Nanobody substitutions at the helix and strand surface of nucleoid-associated protein KY440_08315

A helical leucine, set among mostly polar neighbours and next to a β-strand, marks the binding site on nucleoid-associated protein KY440_08315 from Actinomycetota. All structures and binding effects described here come from computation and have yet to be tested by experiment.

Target sequence, possibly one domain of the protein: MQQLMKQAQKMQQQLAQAQEQLAATEVSGTAGGGLVTATVTGSGEVLAVKIDPKAVDPDDVESLEDLVVAAIRDAASNAQELQQTTMGPLAGGLGGLGLPGM

Starting nanobody (VHH): DVQLVESGGGLVHPGGSLRLSCAASGRTAGLLAMGWFRQAPGKDREFVAAIRLDDGSTYYADSVQGRFTISRDNDKNSVYLQMNSLKPEDTAVYYCAASVHTLDLFGPEFYKYWGRGTQVTVSS

The predicted pose of the binder on its target:
């Protein structure tokens, strides 16, 4: 019991450290072959959108809106993959222990 | 999508040099890091070198430090690995890899795109 609790506390500390690193990491996504690029944190917070002027048509703003959404979704998907890669093994270990208050 | 094509592999004598190239094409605007891994027969894929595309920072495995140099060509979306003082233990298939983030560049699981590899053989 005591050895199991020490193991759970160590893994919880590693999860907290991974979460902090994710929040400090930048992750990108693109749409329209690179015409729109979005940057999010590893935790999914949107930081920036960069739009190539070639993507701008004043008579078709809806297409630009669609590209912006697609770029942000791509960045968010990449951030989710990074979260799974970074935190998946650690979360699985804690989930196997079944400890409350995690 | 992103395609990575390696070139420059071959056969060299111990002490020789090779320069590997990796050309990236497709949706390259979002790439934030590129690197090289290698895999010898019967072994796991191991980290060799990486470069951050945002600031040019470079990283090397201990086994290649001082002998290999990673560099980039921003105009052509290409990354290079200059391999000097080659040893028989450097014999492997070398893979180019690319990532859309810069976290933990040492692990192959952190890279989204992979090339097909190029063979490097160091033998007398």
């Amino acid at each position: 019991m005591q050895q199991l609790m020490k193991q759970a506390q160590k893994m919880q500390q590693q999860l907290a450290q991974a979460q902090e690193q994710l929040a400090a990491t930048e992750v990108s996504g693109t749409a329209g072959g690179g015409l729109v690029t979005a940057t999010v944190t590893g935790s999914g917070e949107v930081l920036a959108v960069k739009i190539d002027p070639k993507a701008v048509d004043p008579d078709d703003v809806e297409s630009l809106e669609d590209l912006v959404v697609a770029a942000i979704r791509d960045a968010a998907s990449n951030a989710q993959e990074l979260q799974q890669t970074t935190m998946g093994p650690l979360a699985g270990g804690l989930g196997g222990l079944g400890l409350p208050g995690m | 999508d992103v395609q990575l094509v390696e070139s420059g592999g071959g056969l060299v004598h111990p002490g020789g040099s090779l320069r590997l190239s990796c050309a990236a094409s497709g949706r390259t605007a979002g790439l934030l890091a590129m690197g090289w891994f290698r895999q010898a027969p019967g072994k796991d894929r191991e980290f060799v070198a990486a470069i951050r595309l945002d600031d040019g920072s470079t990283y090397y495995a201990d086994s290649v430090q001082g002998r290999f140099t990673i560099s980039r060509d921003n105009d052509k979306n290409s990354v290079y690995l200059q391999m000097n003082s080659l040893k028989p233990e450097d014999t492997a298939v070398y893979y180019c890899a690319a990532s859309v983030h810069t976290l933990d560049l040492f692990g192959p699981e952190f890279y989204k795109y992979w090339g097909r590899g190029t063979q490097v053989t160091v033998s007398s």

Numbering is sequential along each chain and follows no antibody scheme. The leucine, target Leu82, initially contacts His101, Leu103 and Phe110 in the binder's CDR3 loop. Binder Val100 and, in CDR1, Gly30 hydrogen bond through their backbones to Ser28 on the target strand. Binder Arg27 and Lys112 form salt bridges with target Asp74 and Glu81, respectively. Each mutant is compared with the parent sequence, meaning the best design up to that point, and its substitutions carry forward only if it ranks better.

1. L103I with F110Y, both in CDR3, gives a poorer predicted binder. Ile103 keeps the leucine's contacts with target Gln21, Thr25 and Leu82 and adds Leu22, while Tyr110 lies against target Leu82 and Thr85 as phenylalanine does. These contacts do not explain the loss.

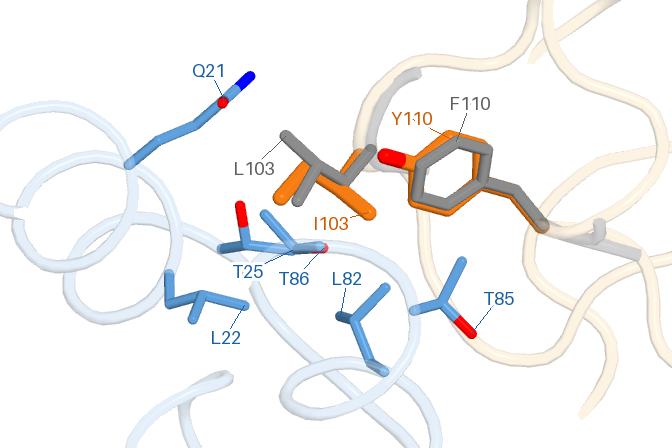
L103I and F110Y, with old side chains in gray, new ones in orange, and target residues including Gln21, Leu22, Leu82 and Thr85 in blue. The close-ups each come from a single predicted structure, whose polar contacts are dashed; the discussion ignores those that don't recur across predictions.

2. H101M with L103T ranks far worse. In the parent sequence, His101 rests against target Val27 and Leu82, and Leu103 spans target Gln21, Thr25 and Leu82. The mutant cannot be placed reliably on the target. Replacing a ring with a flexible chain while shortening its neighbour may leave Leu82 poorly covered.

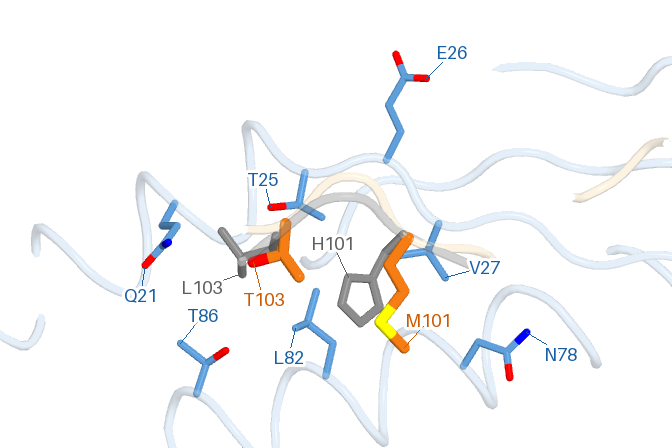
H101M and L103T with target Gln21, Thr25, Val27 and Leu82.

3. H101T with L103Q is expected to hurt. Thr101 keeps target Leu82 but exchanges the Val27 contact for a hydrogen bond to the Glu26 backbone. Gln103 retains the leucine's contacts and hydrogen bonds to target Thr25 and Thr86. Binder Leu32 and Thr102 also engage Glu26, while Val100 loses a bond to target Ser28. The added polar contacts may not repay the cost of removing water from these groups.

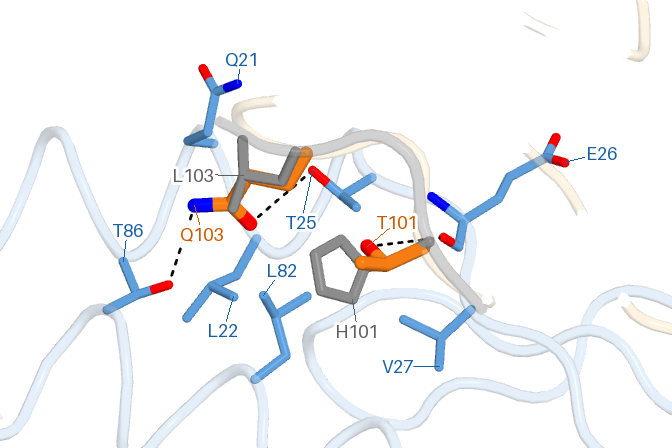
H101T and L103Q beside target Thr25, Glu26, Val27, Leu82 and Thr86.

4. L103I with Y111F ranks better and becomes the parent sequence. Ile103 contacts target Gln21 and Leu82 but no longer Thr25, and binder Thr102 gains hydrogen bonding to the backbone of target Glu26. CDR3 position 111 has no persistent target contact with either ring. Since L103I also occurs in mutant 1, an indirect effect of Y111F on loop shape is plausible, though neither substitution is isolated.

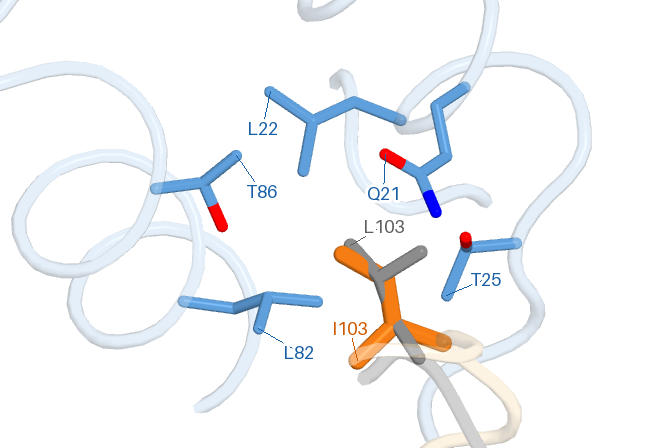
L103I among target Gln21, Leu22, Thr25, Leu82 and Thr86.

5. L32I, in CDR1, produces a predicted loss. Leu32 in the current parent sequence touches target Val27 and Ser28, whereas isoleucine reaches only Ser28. Branching closer to the backbone probably fits this stretch of strand less well.

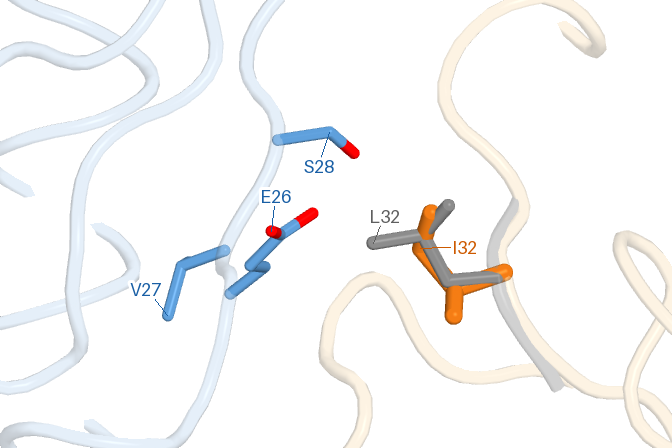
L32I against target Glu26, Val27 and Ser28.

6. G30D makes a much poorer predicted binder. The backbone hydrogen bond to target Ser28 survives, and the new side chain meets target Ser28, Gly29 and Thr30. Its carboxylate, however, lies near target Asp74. Charge repulsion, perhaps together with crowding of the strand, is a likely cause.

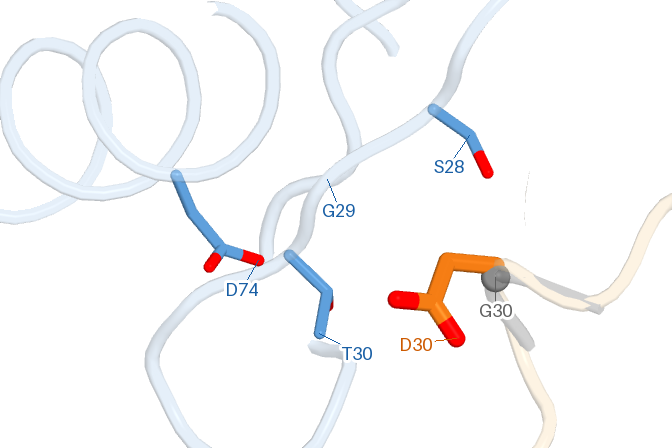
G30D with target Ser28, Gly29, Thr30 and Asp74.

7. L32H with F110H brings a large predicted loss. In the parent sequence, Leu32 covers target Val27 and Ser28, and Phe110 covers target Leu82, Thr85 and Thr86. No dependable binding geometry emerges for the mutant. Histidine is more polar than either residue and may suit one or both patches poorly.

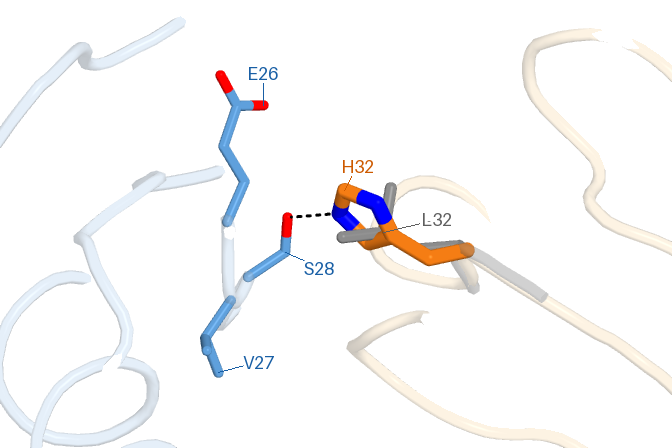
L32H near target Glu26, Val27 and Ser28.

8. G30E with F110Q ranks far worse. The modelled complex is too uncertain to show what becomes of Gly30's bond to target Ser28 or Phe110's contacts with the helix. Glutamate could again bring negative charge near target Asp74, while glutamine removes the aromatic surface over target Leu82.

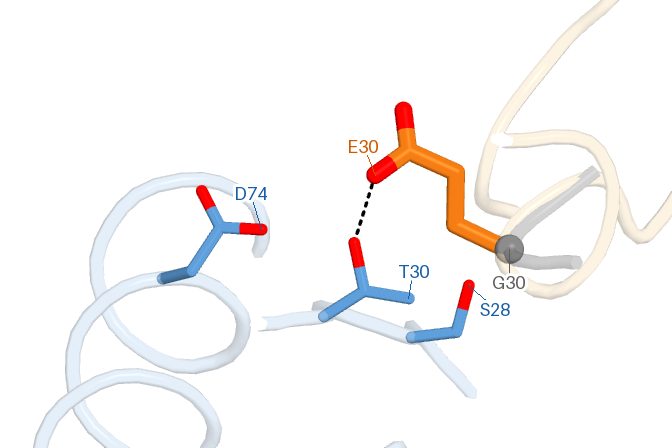
G30E alongside target Ser28, Thr30 and Asp74.

9. K112H, in CDR3, is expected to hurt greatly. Lys112 hydrogen bonds to target Asn78 in the parent sequence and lies near target Glu81. The mutant's placement is unreliable, but a shorter, mostly neutral histidine plausibly lacks the reach and charge that suit this polar part of the helix.

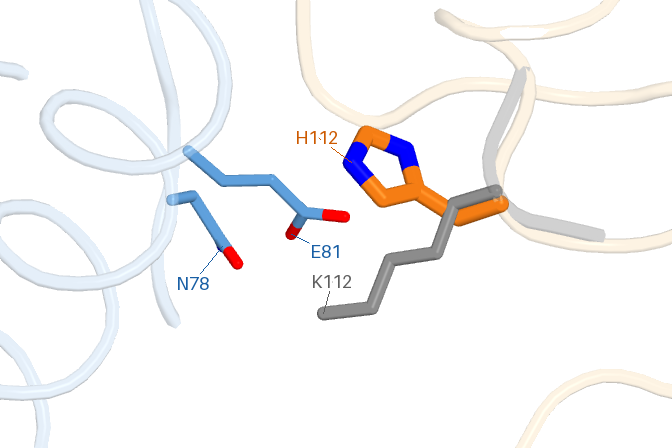
K112H, overlaid on the parent sequence's pose, with target Asn78 and Glu81.

10. T102A with F110L is a poorer predicted binder. Ala102 preserves main-chain pairing with target Glu26 but lacks the hydroxyl that also bonds to that backbone. Leu110 keeps target Thr85 and loses Leu82 and Thr86. Each substitution removes contacts, so either could contribute.

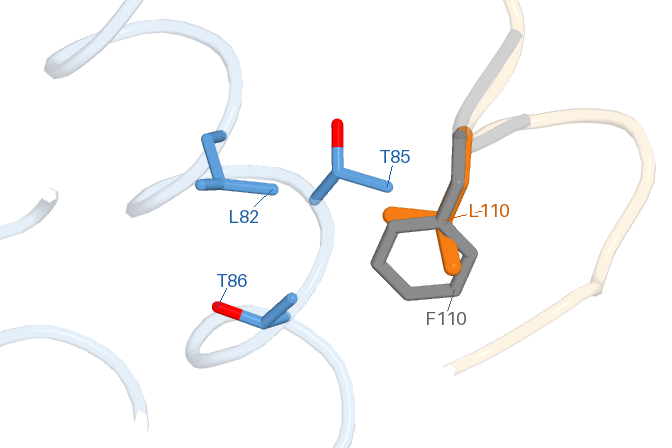
F110L facing target Leu82, Thr85 and Thr86.

11. V100R with I103F ranks worse. Arg100 maintains backbone pairing with target Ser28 but gives up valine's contact with Asn78. Phe103 adds target Thr25 and Thr86 to Gln21 and Leu82. Binder Lys112 trades its hydrogen bond to Asn78 for a salt bridge with target Glu81. The disturbance around Asn78 may outweigh whatever the larger ring offers.

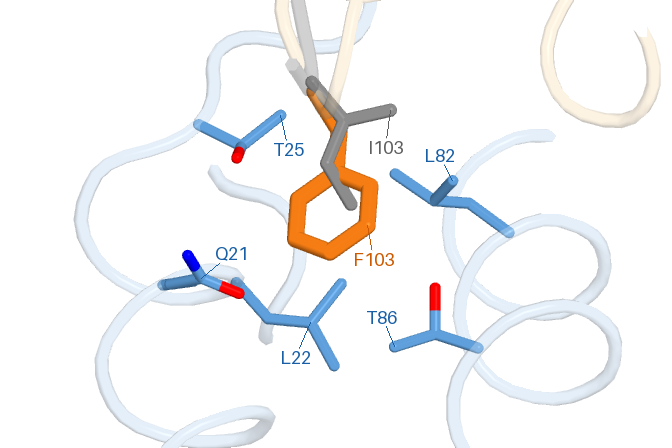
I103F among target Gln21, Thr25, Leu82 and Thr86.

12. D54R with F110Y yields a predicted gain, and both substitutions enter the parent sequence. Asp54, in CDR2, has no stable target contact, whereas Arg54 forms a salt bridge with target Glu26 and a hydrogen bond to Thr39. Tyr110 covers target Leu82, Thr85 and Thr86 just as phenylalanine does. A long, positive side chain reaching an acidic one is a plausible explanation, although the pair does not separate its effect from the tyrosine's.

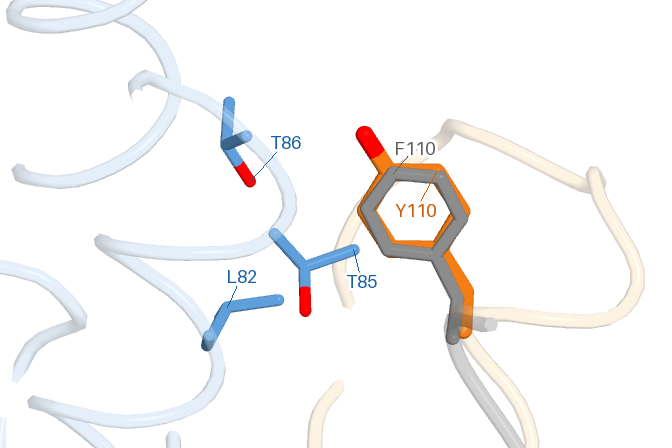
F110Y against target Leu82, Thr85 and Thr86.

13. D104S with Y110L results in a predicted loss. CDR3 position 104 only grazes target Gln21 as either aspartate or serine. Leu110 retains target Thr85 but loses Leu82 and Thr86, as in mutant 10, suggesting that a broad ring spans this helix face more fully.

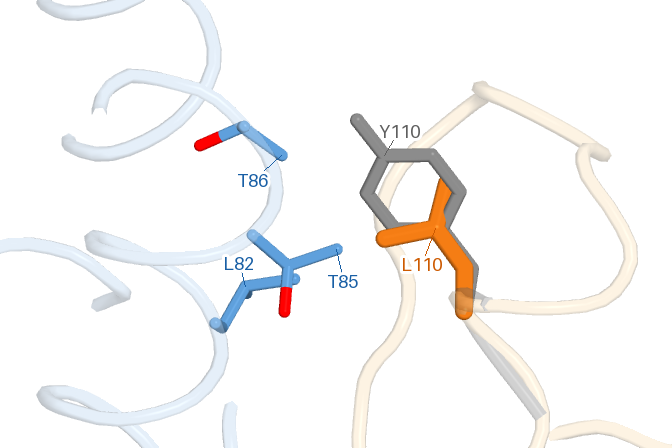
Y110L beside target Leu82, Thr85 and Thr86.

14. A29T with T102Q is expected to hurt. CDR1 position 29 remains in marginal contact with target Thr30, Gly34 and Thr37. Gln102 keeps main-chain pairing with target Glu26 and leans against that residue, but threonine's side-chain hydrogen bond disappears. A hydroxyl held close to the main chain seems better placed for that bond than a long amide.

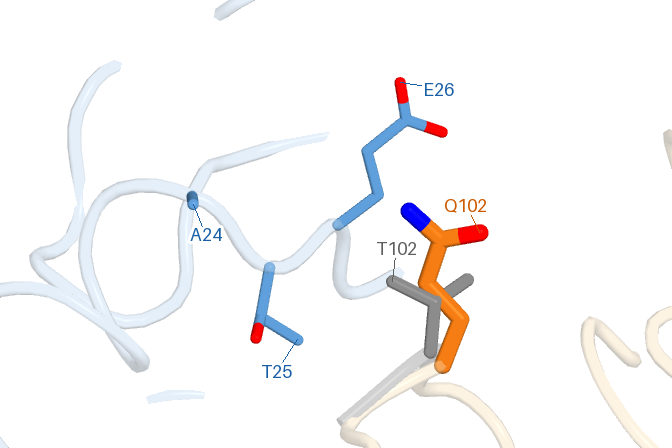
T102Q with target Ala24, Thr25 and Glu26.

15. D104N ranks far worse. Asn104 turns a glancing contact with target Gln21 into a hydrogen bond, and binder Arg27 gains one to the target Thr30 backbone. However, binder Thr102 loses its bonds to target Glu26, and Arg54 its bond to target Thr39. Asp104 may help hold CDR3 in register with the strand despite making little contact itself.

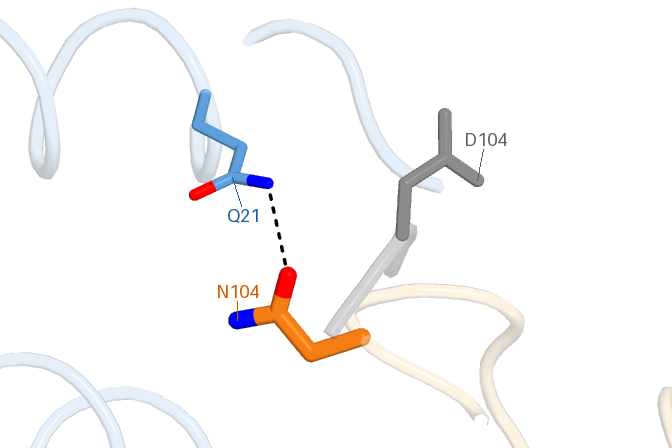
D104N next to target Gln21.

16. G30S with I103L gives a much poorer predicted binder. Ser30 keeps the backbone bond to target Ser28 and now presses against Ser28 and Gly29. Leu103 adds target Thr25, but binder Leu105 loses target Gln21 and Tyr110 loses target Thr86. Even a small, neutral side chain at position 30 may shift the binder, although the return to leucine could also matter.

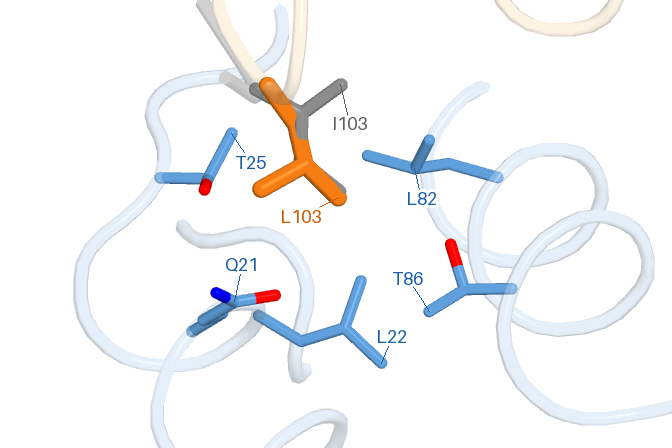
I103L among target Gln21, Thr25, Leu82 and Thr86.

17. A29V with G30N ranks worse. Val29 makes firmer contact with target Gly34 than alanine does, and Asn30 touches target Thr30 while keeping the backbone bond to Ser28. The added contacts do not account for the loss, which is consistent with a preference for glycine's small size or backbone freedom at position 30.

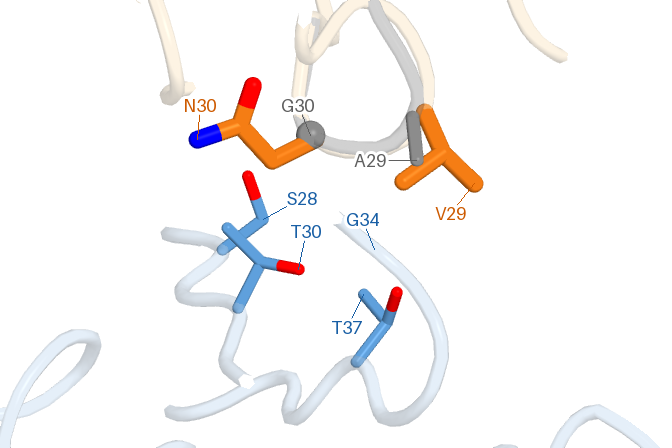
A29V and G30N with target Ser28, Thr30, Gly34 and Thr37.

18. S99R, at the base of CDR3, makes a better predicted binder and is retained. Neither serine nor arginine touches the target consistently, so direct contacts offer no explanation. Arginine might support the loop or add long-range attraction to the acidic target.

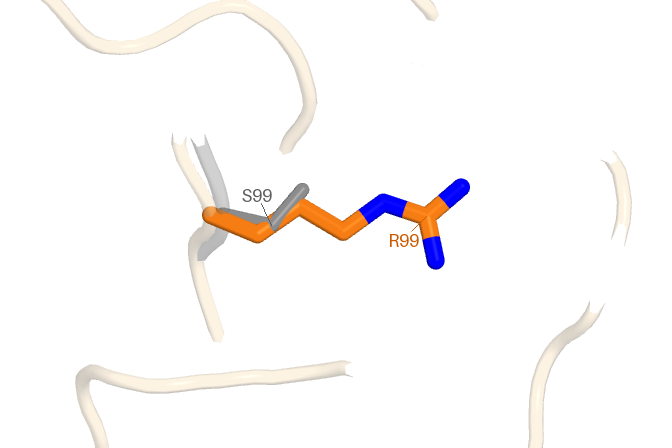
S99R, with no target residue close enough to be drawn.

The best design overall is mutant 18, which carries D54R, S99R, L103I, F110Y and Y111F. It ranks far better than the starting nanobody, and its interface is predicted with confidence.

Final sequence: DVQLVESGGGLVHPGGSLRLSCAASGRTAGLLAMGWFRQAPGKDREFVAAIRLRDGSTYYADSVQGRFTISRDNDKNSVYLQMNSLKPEDTAVYYCAARVHTIDLFGPEYFKYWGRGTQVTVSS

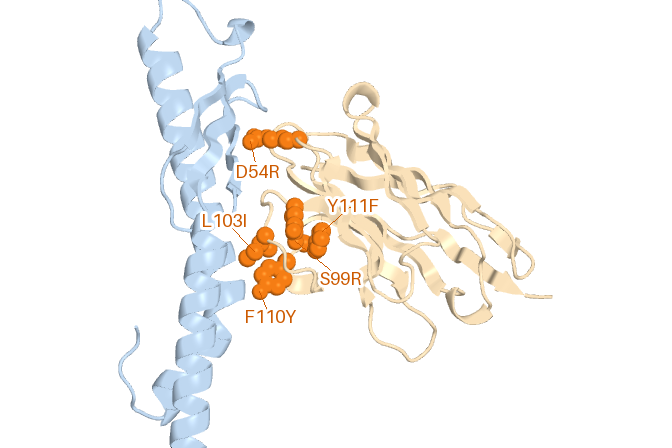
The whole final complex, with the target in pale blue, the binder in pale orange, and side chains that differ from the start as orange spheres.

The predictions favor a binder that pairs with the target strand while covering target Leu82. Along the strand, this means Gly30 and a compact Val100 bonding through their backbones to target Ser28, Leu32 lying across target Glu26 to Ser28, and Thr102 offering both backbone and hydroxyl to Glu26. A long, positive Arg54 complements target Glu26 and Thr39. Around Leu82, the favored binder residues are the His101 ring, an aliphatic Ile103 and an aromatic side chain at 110, flanked by Leu105 on target Gln21 and Glu109 on target Thr85. Several of these preferences rest on paired substitutions and remain tentative.

Single substitutions also favor Arg99, Asp104 and Lys112 in the binder, although none is among the final design's main contacts. The predictions argue against adding a side chain at position 30, especially an acidic one near target Asp74, and against isoleucine at 32, polar residues at 103, or smaller replacements for the ring at 110. Extra contacts are not expected to help when they come at the expense of strand pairing or helix coverage.